The target is mycobacterial persistence regulator A, from Clostridia.

Target sequence: MGKLLILSITDGEEQLLDKLKDFLAEAPGIEIVEPPATKHTLTFPGLELHLRKQTVKWRGRSLHLTHLEFFTLAYLARRPGWVFTQEQIYEAVWHEFPEHCGAAVANIISQLRRKMGPGNPIRTVPHSGYKFELPP

Starting nanobody, numbered sequentially along the chain: DVQLVESGGGLVQAGGSLRLSCAASGFTFSSSDMYWGRQAPGKGREWVSFINADGSSTAYASSVKGRFTISRDNAKNTLYLQMNNLKPEDTALYYCAKLNDDDDGWTSSWGQGTQVTVSS

The two are predicted to dock like this:
């Protein structure tokens, strides 16, 4: 079985990861196992999310999103079709314990929908939360 | 009623080219964002390429970028997909789609599709 080492490298420090991989590549008996690659760009028909740059292009136009709006959209878009509760969204985006979070999340969703306009990909699932849904 | 009729599919050898067309009617084509999608045997649908209403912005799925070119002719109500350097994995039913802009969320209207088969 051997020893297991788990590293958590922040986005933007990929150069460090590359150096570690190069160093370890010549060591016998070491297997480097990576989780599925973290995408730096999410693309859908008419939507591009650039996670490193924190920019959004929607149907040919750049959207001006606040920090909370951008990361809410990105969180939903990483798992299209999945339903996330207000508590899940709040914790992932605000990085705080989700007490009394419904109004805050609802407001951000409303602002996103307003900025994206008709045909936006955010759906409310009554009594459950929100999902990102784009046609295939 | 939205009508989208694709044509130009067929059998082609790997490395070859095809040009797909999509004739549109029943809506204001020049005001509509459009895309091409495809569905390979035994797989789900995936988007291929996008173009906005006036053609000023295009986008491509990573699997086709550099090989496929989307375009439109708003005077003829026609959407095009130029496919170059075709590969066997490009074999699929190709359909054009109109993005709907209603308050019921994001949905698409699409045609019946045209078959593209790429032999090795």
């Amino acid at each position: 079985m051997g020893k297991l080492l788990i590293l958590s490298i922040t986005d933007g420090e990929e150069q460090l990861l590359d150096k570690l991989k190069d160093f370890l590549a010549e060591a016998p008996g070491i297997e480097i196992v990576e989780p599925p690659a973290t995408k730096h760009t999410l693309t859908f028909p008419g939507l591009e999310l650039h996670l490193r740059k924190q920019t959004v292009k929607w149907r040919g136009r750049s959207l001006h999103l606040t920090h909370l709006e951008f990361f809410t959209l990105a969180y939903l878009a990483r798992r299209p079709g999945w339903v996330f509760t207000q508590e899940q969204i709040y914790e992932a985006v605000w990085h705080e314990f989700p007490e009394h979070c419904g109004a805050a999340v609802a407001n951000i969703i409303s602002q996103l929908r307003r900025k994206m306009g008709p045909g936006n990909p955010i759906r409310t699932v009554p009594h459950s939360g929100y999902k990102f849904e784009l046609p295939p | 009623d939205v009508q989208l009729v694709e044509s130009g599919g067929g059998l082609v050898q790997a490395g070859g080219s095809l040009r797909l067309s999509c004739a549109a009617s029943g809506f204001t084509f020049s005001s509509s964002d459009m895309y091409w999608g495809r569905q390979a045997p035994g797989k789900g649908r995936e988007w291929v390429s996008f173009i906005n209403a006036d053609g000023s912005s295009t986008a491509y799925a990573s699997s086709v970028k550099g090989r496929f070119t989307i375009s439109r002719d708003n005077a003829k109500n026609t959407l095009y997909l130029q496919m170059n350097n075709l590969k066997p994995e490009d074999t699929a039913l190709y359909y054009c789609a109109k993005l709907n802009d209603d308050d019921d969320g994001w949905t698409s209207s699409w045609g019946q599709g045209t078959q593209v088969t790429v032999s090795s």

All structures and changes in binding described here are computed predictions, not laboratory measurements.

The first mutant is S57->H/T107->I. In the starting nanobody, S57 in CDR2 grazes target K57 and G60, and T107 in CDR3 just reaches target P135. The pair ranks higher and becomes the template, the design on which further edits are made. Both new side chains rest more fully against those same partners, although binder Y35 loses a hydrogen bond to the target's P136 backbone. Larger residues probably fill space left open, but neither edit can be credited alone.

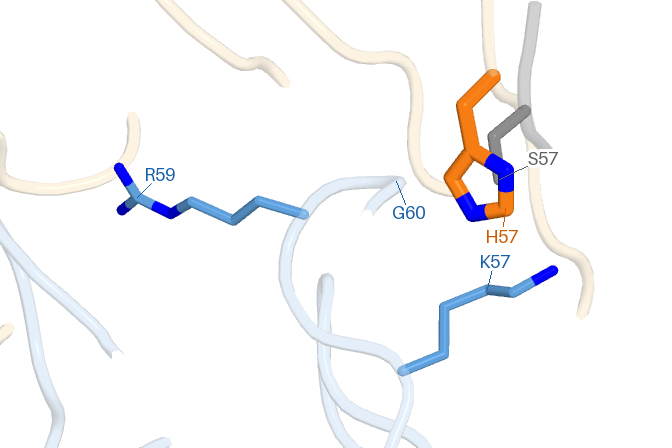
S57->H beside target K57, R59 and G60, with the old side chain gray, the new one orange and target residues blue. The close-ups each come from a single predicted structure, whose polar contacts are dashed; the description keeps to bonds found in a majority of the models.

I107->L moves the branch point of the side chain that lies against target P135. This mutant ranks above the template and replaces it. The leucine settles against target R123, E133 and L134, and a backbone hydrogen bond to target G119 passes from binder D102 to D101. Since the two isomers are similarly hydrophobic, shape is the likely cause.

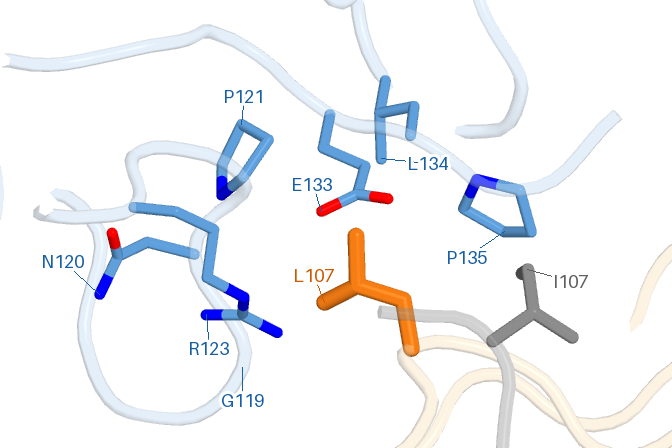
I107->L near target R123, E133, L134 and P135, with the old binder laid onto the new pose.

F50->Q/L107->V shortens that leucine and puts an amide in place of the CDR2 ring that covers target G46 and R59. It ranks far lower, and no reliable bound arrangement is predicted. Losing a flat, nonpolar surface at position 50 is a plausible cause, though the valine may contribute.

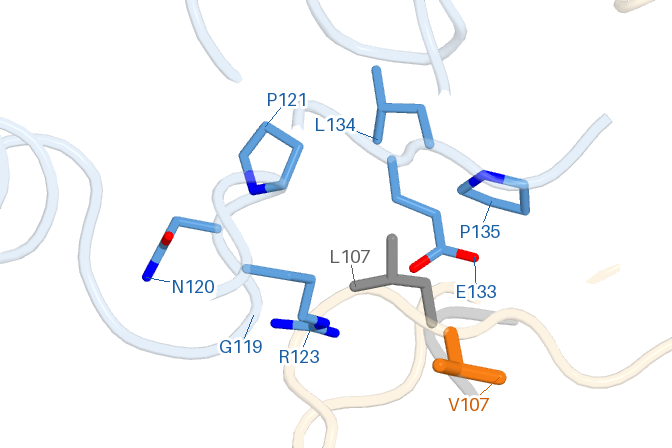
L107->V superimposed on the template's pose, near target R123, E133 and L134.

In Y35->N/H57->L, the binder exchanges a CDR1 tyrosine that rests on target P45 and the histidine lying against target K57 and G60. The result ranks far below the template, with its placement on the target uncertain. Aromatic rings pair well with proline, so the tyrosine may be the greater loss, but the two edits are not separated.

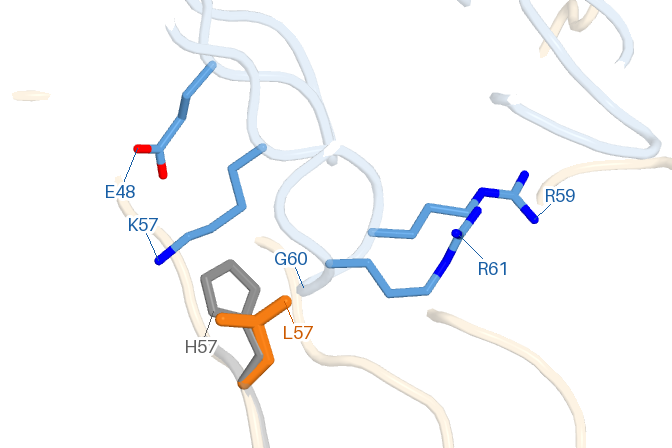
H57->L overlaid on the template's pose, beside target E48, K57 and G60.

N52->D/S108->G alters two lightly engaged residues: N52 in CDR2 brushes target R59, and S108 in CDR3 brushes target P135. The mutant ranks much lower and yields no dependable complex. Such faint contacts do not explain so large a drop.

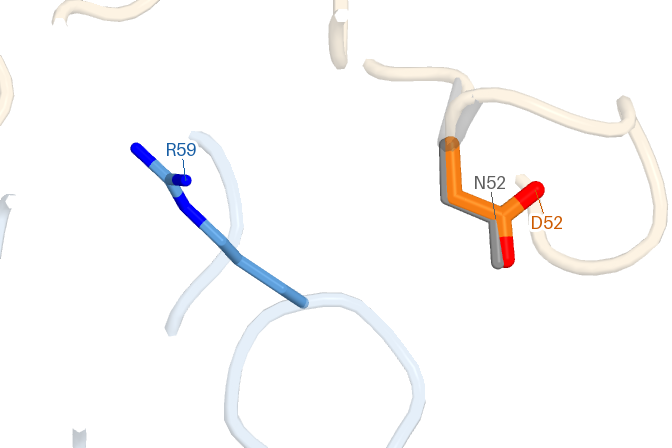
N52->D placed on the template's pose, next to target R59.

F50->L, made alone, swaps the ring over target G46 and R59 for a branched aliphatic group. It ranks far lower, without a trustworthy pose. Hydrophobicity by itself appears insufficient here. A glycine leaves its backbone exposed and an arginine offers a planar group, and both probably suit the broad face of phenylalanine.

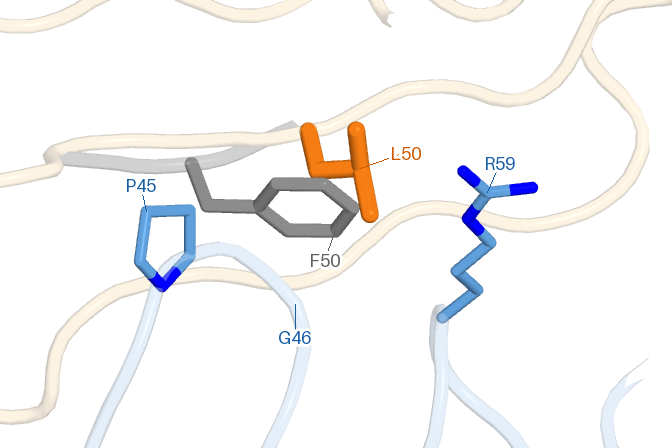
F50->L with target P45, G46 and R59.

G105->K adds a long, positive side chain to CDR3, where the glycine only skims target R123. The ranking is essentially unchanged, and the template stays. The lysine makes equally little contact, while binder D101 loses its backbone hydrogen bond to target G119. The side chain probably remains largely in solvent.

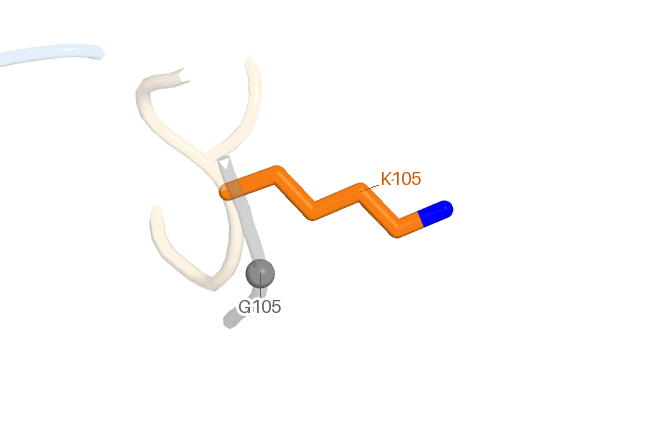
G105->K, with no target residue close enough to be drawn.

H57->S returns the histidine on target K57 and G60 to the starting serine. This mutant ranks about level with the template, which keeps its histidine. Both contacts become marginal at no evident cost, suggesting that the first mutant owed more to its edit at position 107.

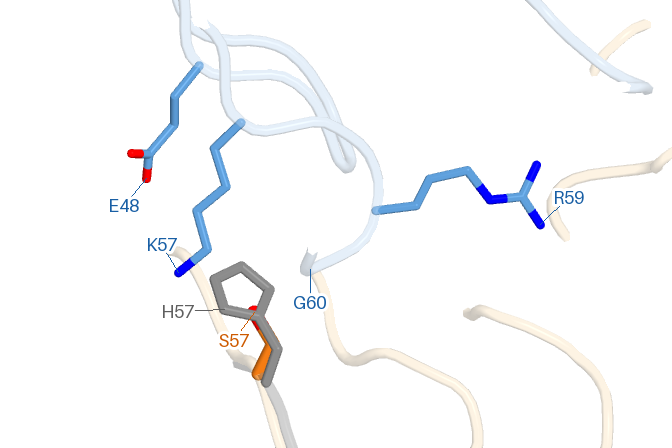
H57->S near target E48, K57, R59 and G60.

G105->K/L107->T/S108->A changes three residues around binder W106. In the template, L107 lies against target R123, E133 and L134, while G105 and S108 make glancing contact with target R123 and P135, respectively. The combination ranks far higher and is carried forward as the template.

The pose shifts: A108 sits against target P136, which T107 only grazes. Binder W106 gains contact with target F44 and W58, and binder H57 forms a hydrogen bond to target E48. The edited loop may let the tryptophan seat more fully. Lysine alone made no difference, so the gain probably involves the other edits or all three together.

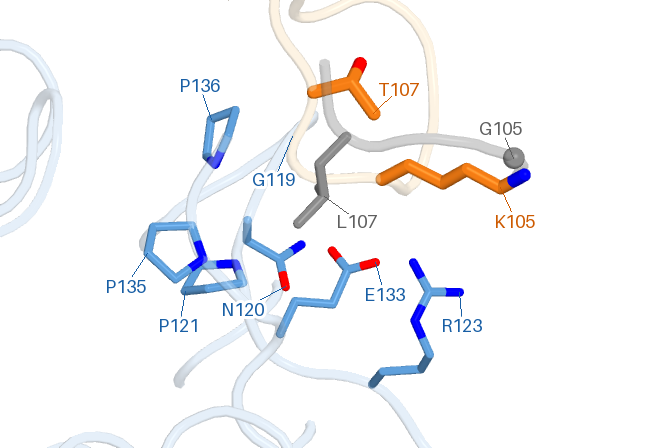
L107->T and G105->K near target G119, R123, E133 and P136.

H57->Y/W106->Y/T107->S replaces the histidine bonded to target E48, the threonine at the edge of target P136, and the tryptophan enclosed by target F44, W58, P121 and F132 through P136. It ranks about the same and is not adopted. Y57 preserves the hydrogen bond, and S107 stays peripheral. Y106 keeps most of the tryptophan's partners and adds a hydrogen bond to the target's P45 backbone, which may offset its smaller ring.

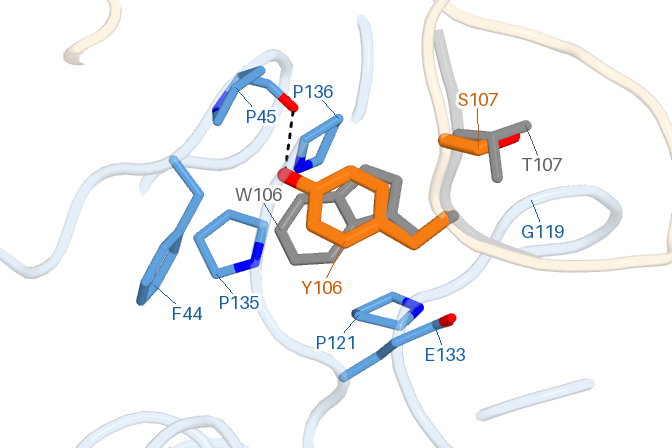
W106->Y and T107->S among target F44, P45, P121, E133 and P136.

D33->Y puts a neutral ring in place of the CDR1 aspartate that forms a salt bridge with target R59. The mutant ranks far lower, and the prediction settles on no convincing complex. Loss of the charge pair is the likely reason, perhaps compounded by added bulk.

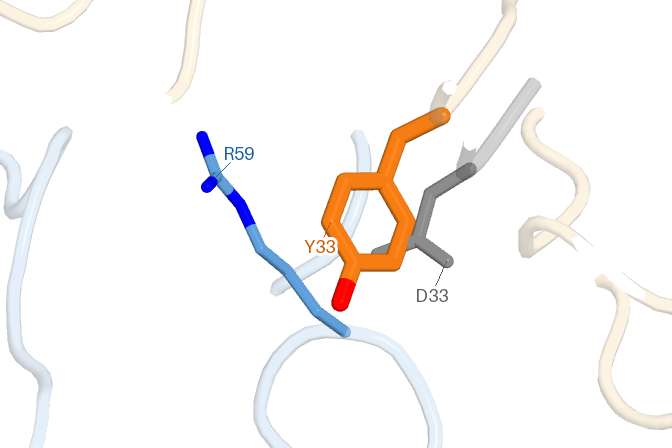
D33->Y beside target R59.

D33->Y/L99->F/K105->T combines that edit with changes to L99 in CDR3, which lies against target P45 and R59, and K105, which skirts target G119, R123 and E133. This too ranks far below the template. Y33 touches target R59 without a salt bridge, F99 keeps only target P45, and T105 has no stable partner. Binder Y35 and H57 also lose their hydrogen bonds to the target. Contact with the arginine seems a poor substitute for pairing with its charge, though the other edits may share the cost.

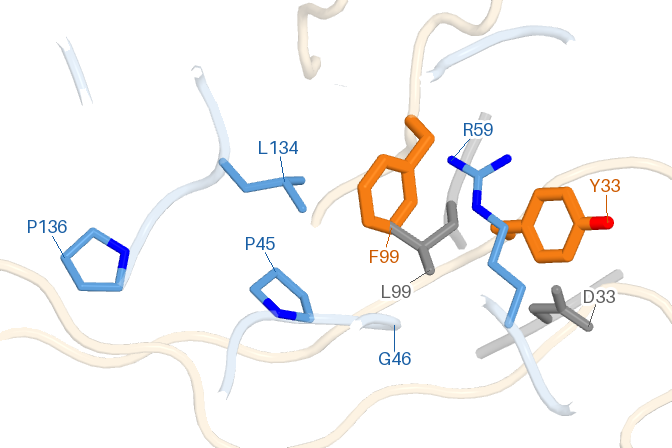
L99->F and D33->Y with target P45, G46 and R59.

D33->E/L99->I/D104->Y lengthens the acid paired with target R59, rebranches the leucine on target P45 and R59, and replaces a CDR3 aspartate that scarcely reaches target R123. It ranks much lower, leaving no reliable pose to inspect. The first two edits conserve chemistry, so exact geometry around the arginine may matter, but the new tyrosine could also be responsible.

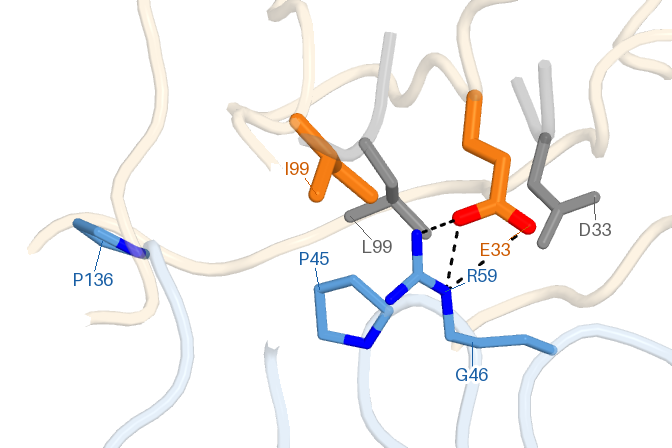
L99->I and D33->E near target P45, G46 and R59.

L99->Y changes only the leucine against target P45 and R59. The mutant ranks far lower. The tyrosine still meets R59 and forms a hydrogen bond to the P45 backbone, but binder W106 loses contact with target F44 and F132, along with its backbone hydrogen bond to target E133. The larger residue apparently gains a local interaction at the price of unseating the tryptophan.

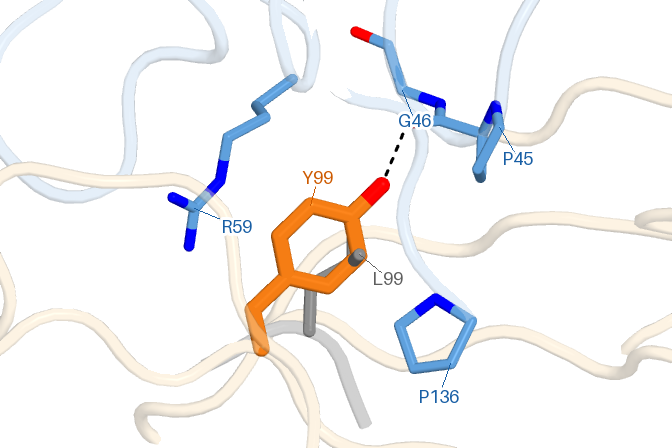
L99->Y beside target P45, R59 and P136.

With L99->Q, the same contact with target P45 and R59 falls to a polar side chain of roughly similar size. The ranking is again far lower, and the bound position is uncertain. Bulk is therefore unlikely to be the only constraint, since a proline ring and the hydrocarbon stem of an arginine probably favor a nonpolar neighbor.

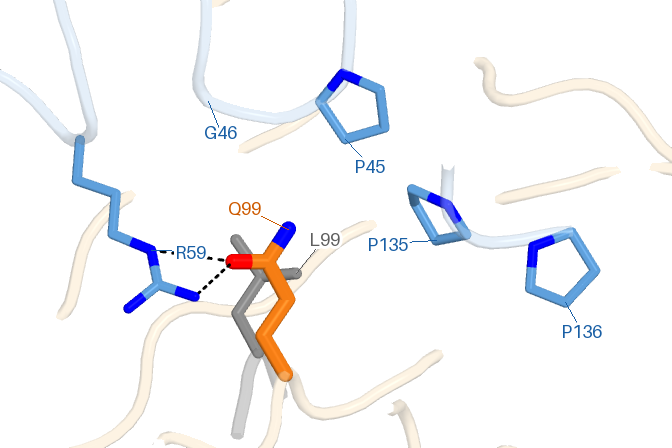
L99->Q with target P45, G46, R59 and P136.

F50->T/L99->Y/D103->V replaces the ring on target G46 and R59, the leucine on target P45 and R59, and a CDR3 aspartate in slight contact with target P118 and G119. It ranks far beneath the template and gives no credible pose. L99->Y is costly by itself, and removing the phenylalanine probably adds to the damage. The valine's effect cannot be separated.

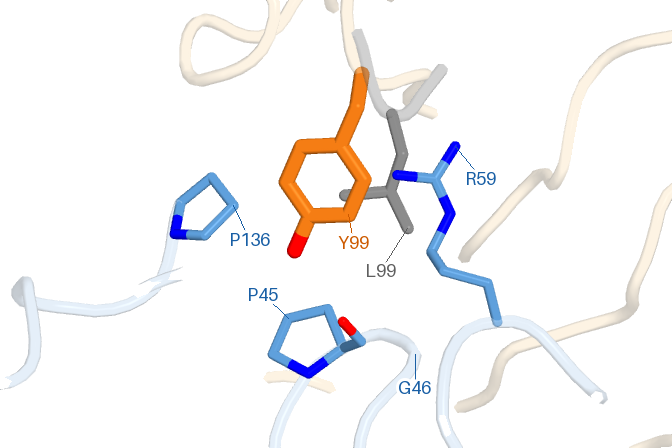
L99->Y laid onto the template's pose, near target P45, G46 and R59.

K105->E/W106->F reverses a charge at the fringe of target R123 and shrinks the ring held among target F44, W58, P121 and F132 through P136. This mutant ranks lower. E105 forms a salt bridge with target R123, but F106 loses target F44, P121 and F132, among others, and lies toward target G119 and N120. The new charge pair seems not to compensate for a less completely filled pocket.

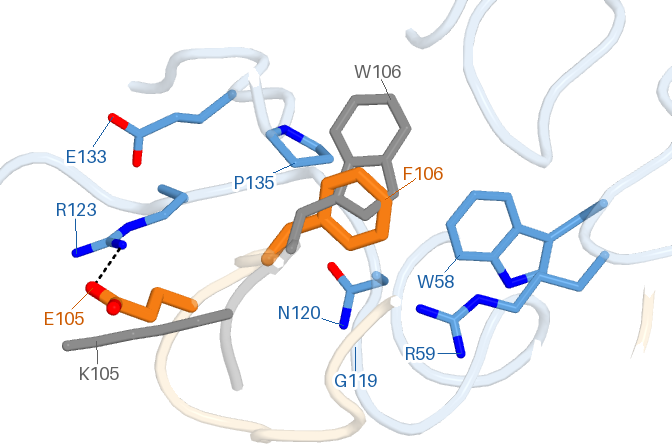
W106->F and K105->E near target W58, G119, N120 and R123.

A59->G/D104->T/W106->L removes a CDR2 methyl group resting on target E48, replaces the aspartate grazing target R123, and puts leucine in the tryptophan's pocket. It ranks far lower. L106 reaches only target G119, L134 and P135. Target E48 loses most of its contact with binder position 59 and its hydrogen bond to binder H57, while T104 gains a backbone hydrogen bond to target R123. An underfilled pocket is a likely cause, possibly alongside the loosened CDR2 contacts.

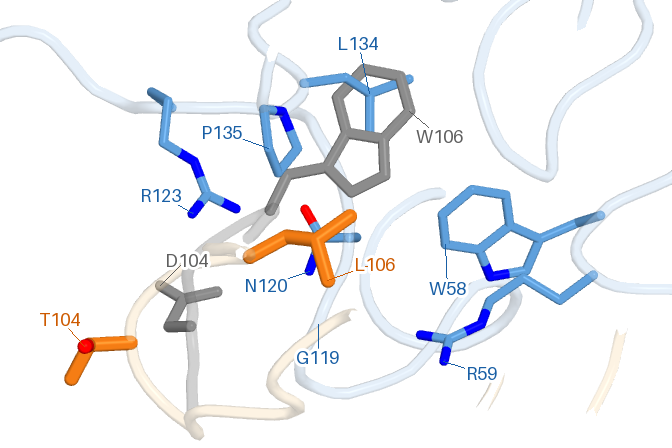
W106->L and D104->T with target G119, R123, L134 and P135.

The best design overall is the template produced by G105->K/L107->T/S108->A. It ranks far higher than the starting nanobody, from which it differs by S57->H/G105->K/S108->A, and its interface is predicted with confidence.

Its sequence: DVQLVESGGGLVQAGGSLRLSCAASGFTFSSSDMYWGRQAPGKGREWVSFINADGSHTAYASSVKGRFTISRDNAKNTLYLQMNNLKPEDTALYYCAKLNDDDDKWTASWGQGTQVTVSS

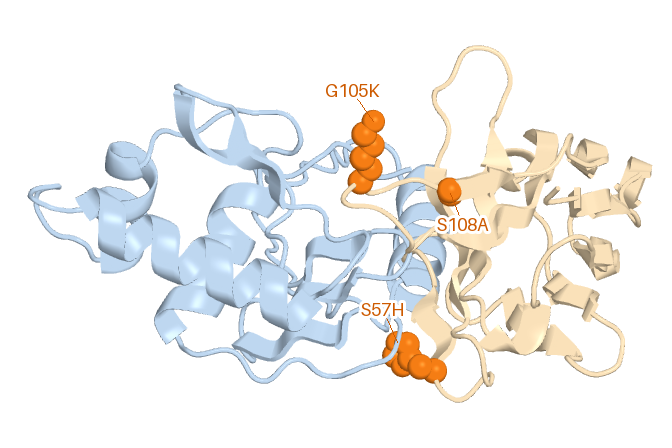
The whole final complex, with the target pale blue, the binder pale orange and side chains that differ from the start as orange spheres.

The predictions favor a binder that satisfies two neighboring sites. Around target R59 and P45, binder D33 and D101 pair with the arginine's charge, F50 and L99 lie against it, and Y35 and W47 cover the proline. The preferred side chains are a short acid at 33, an aromatic ring at 50, leucine at 99 and probably a ring at 35. Every mutant that alters one of these four ranks far lower.

The second site, lined by target F44, W58, P121 and F132 through P136, favors a large aromatic residue at binder position 106. Tryptophan fills it, and tyrosine is tolerated in the one combination tried. K105, T107 and A108 are favored as a set, while position 57 accepts some variety. For predicted affinity, the things to avoid are removing the acid at 33 or the ring at 50, adding bulk or polarity at 99, and accepting a new hydrogen bond or salt bridge at the expense of the fit at 106.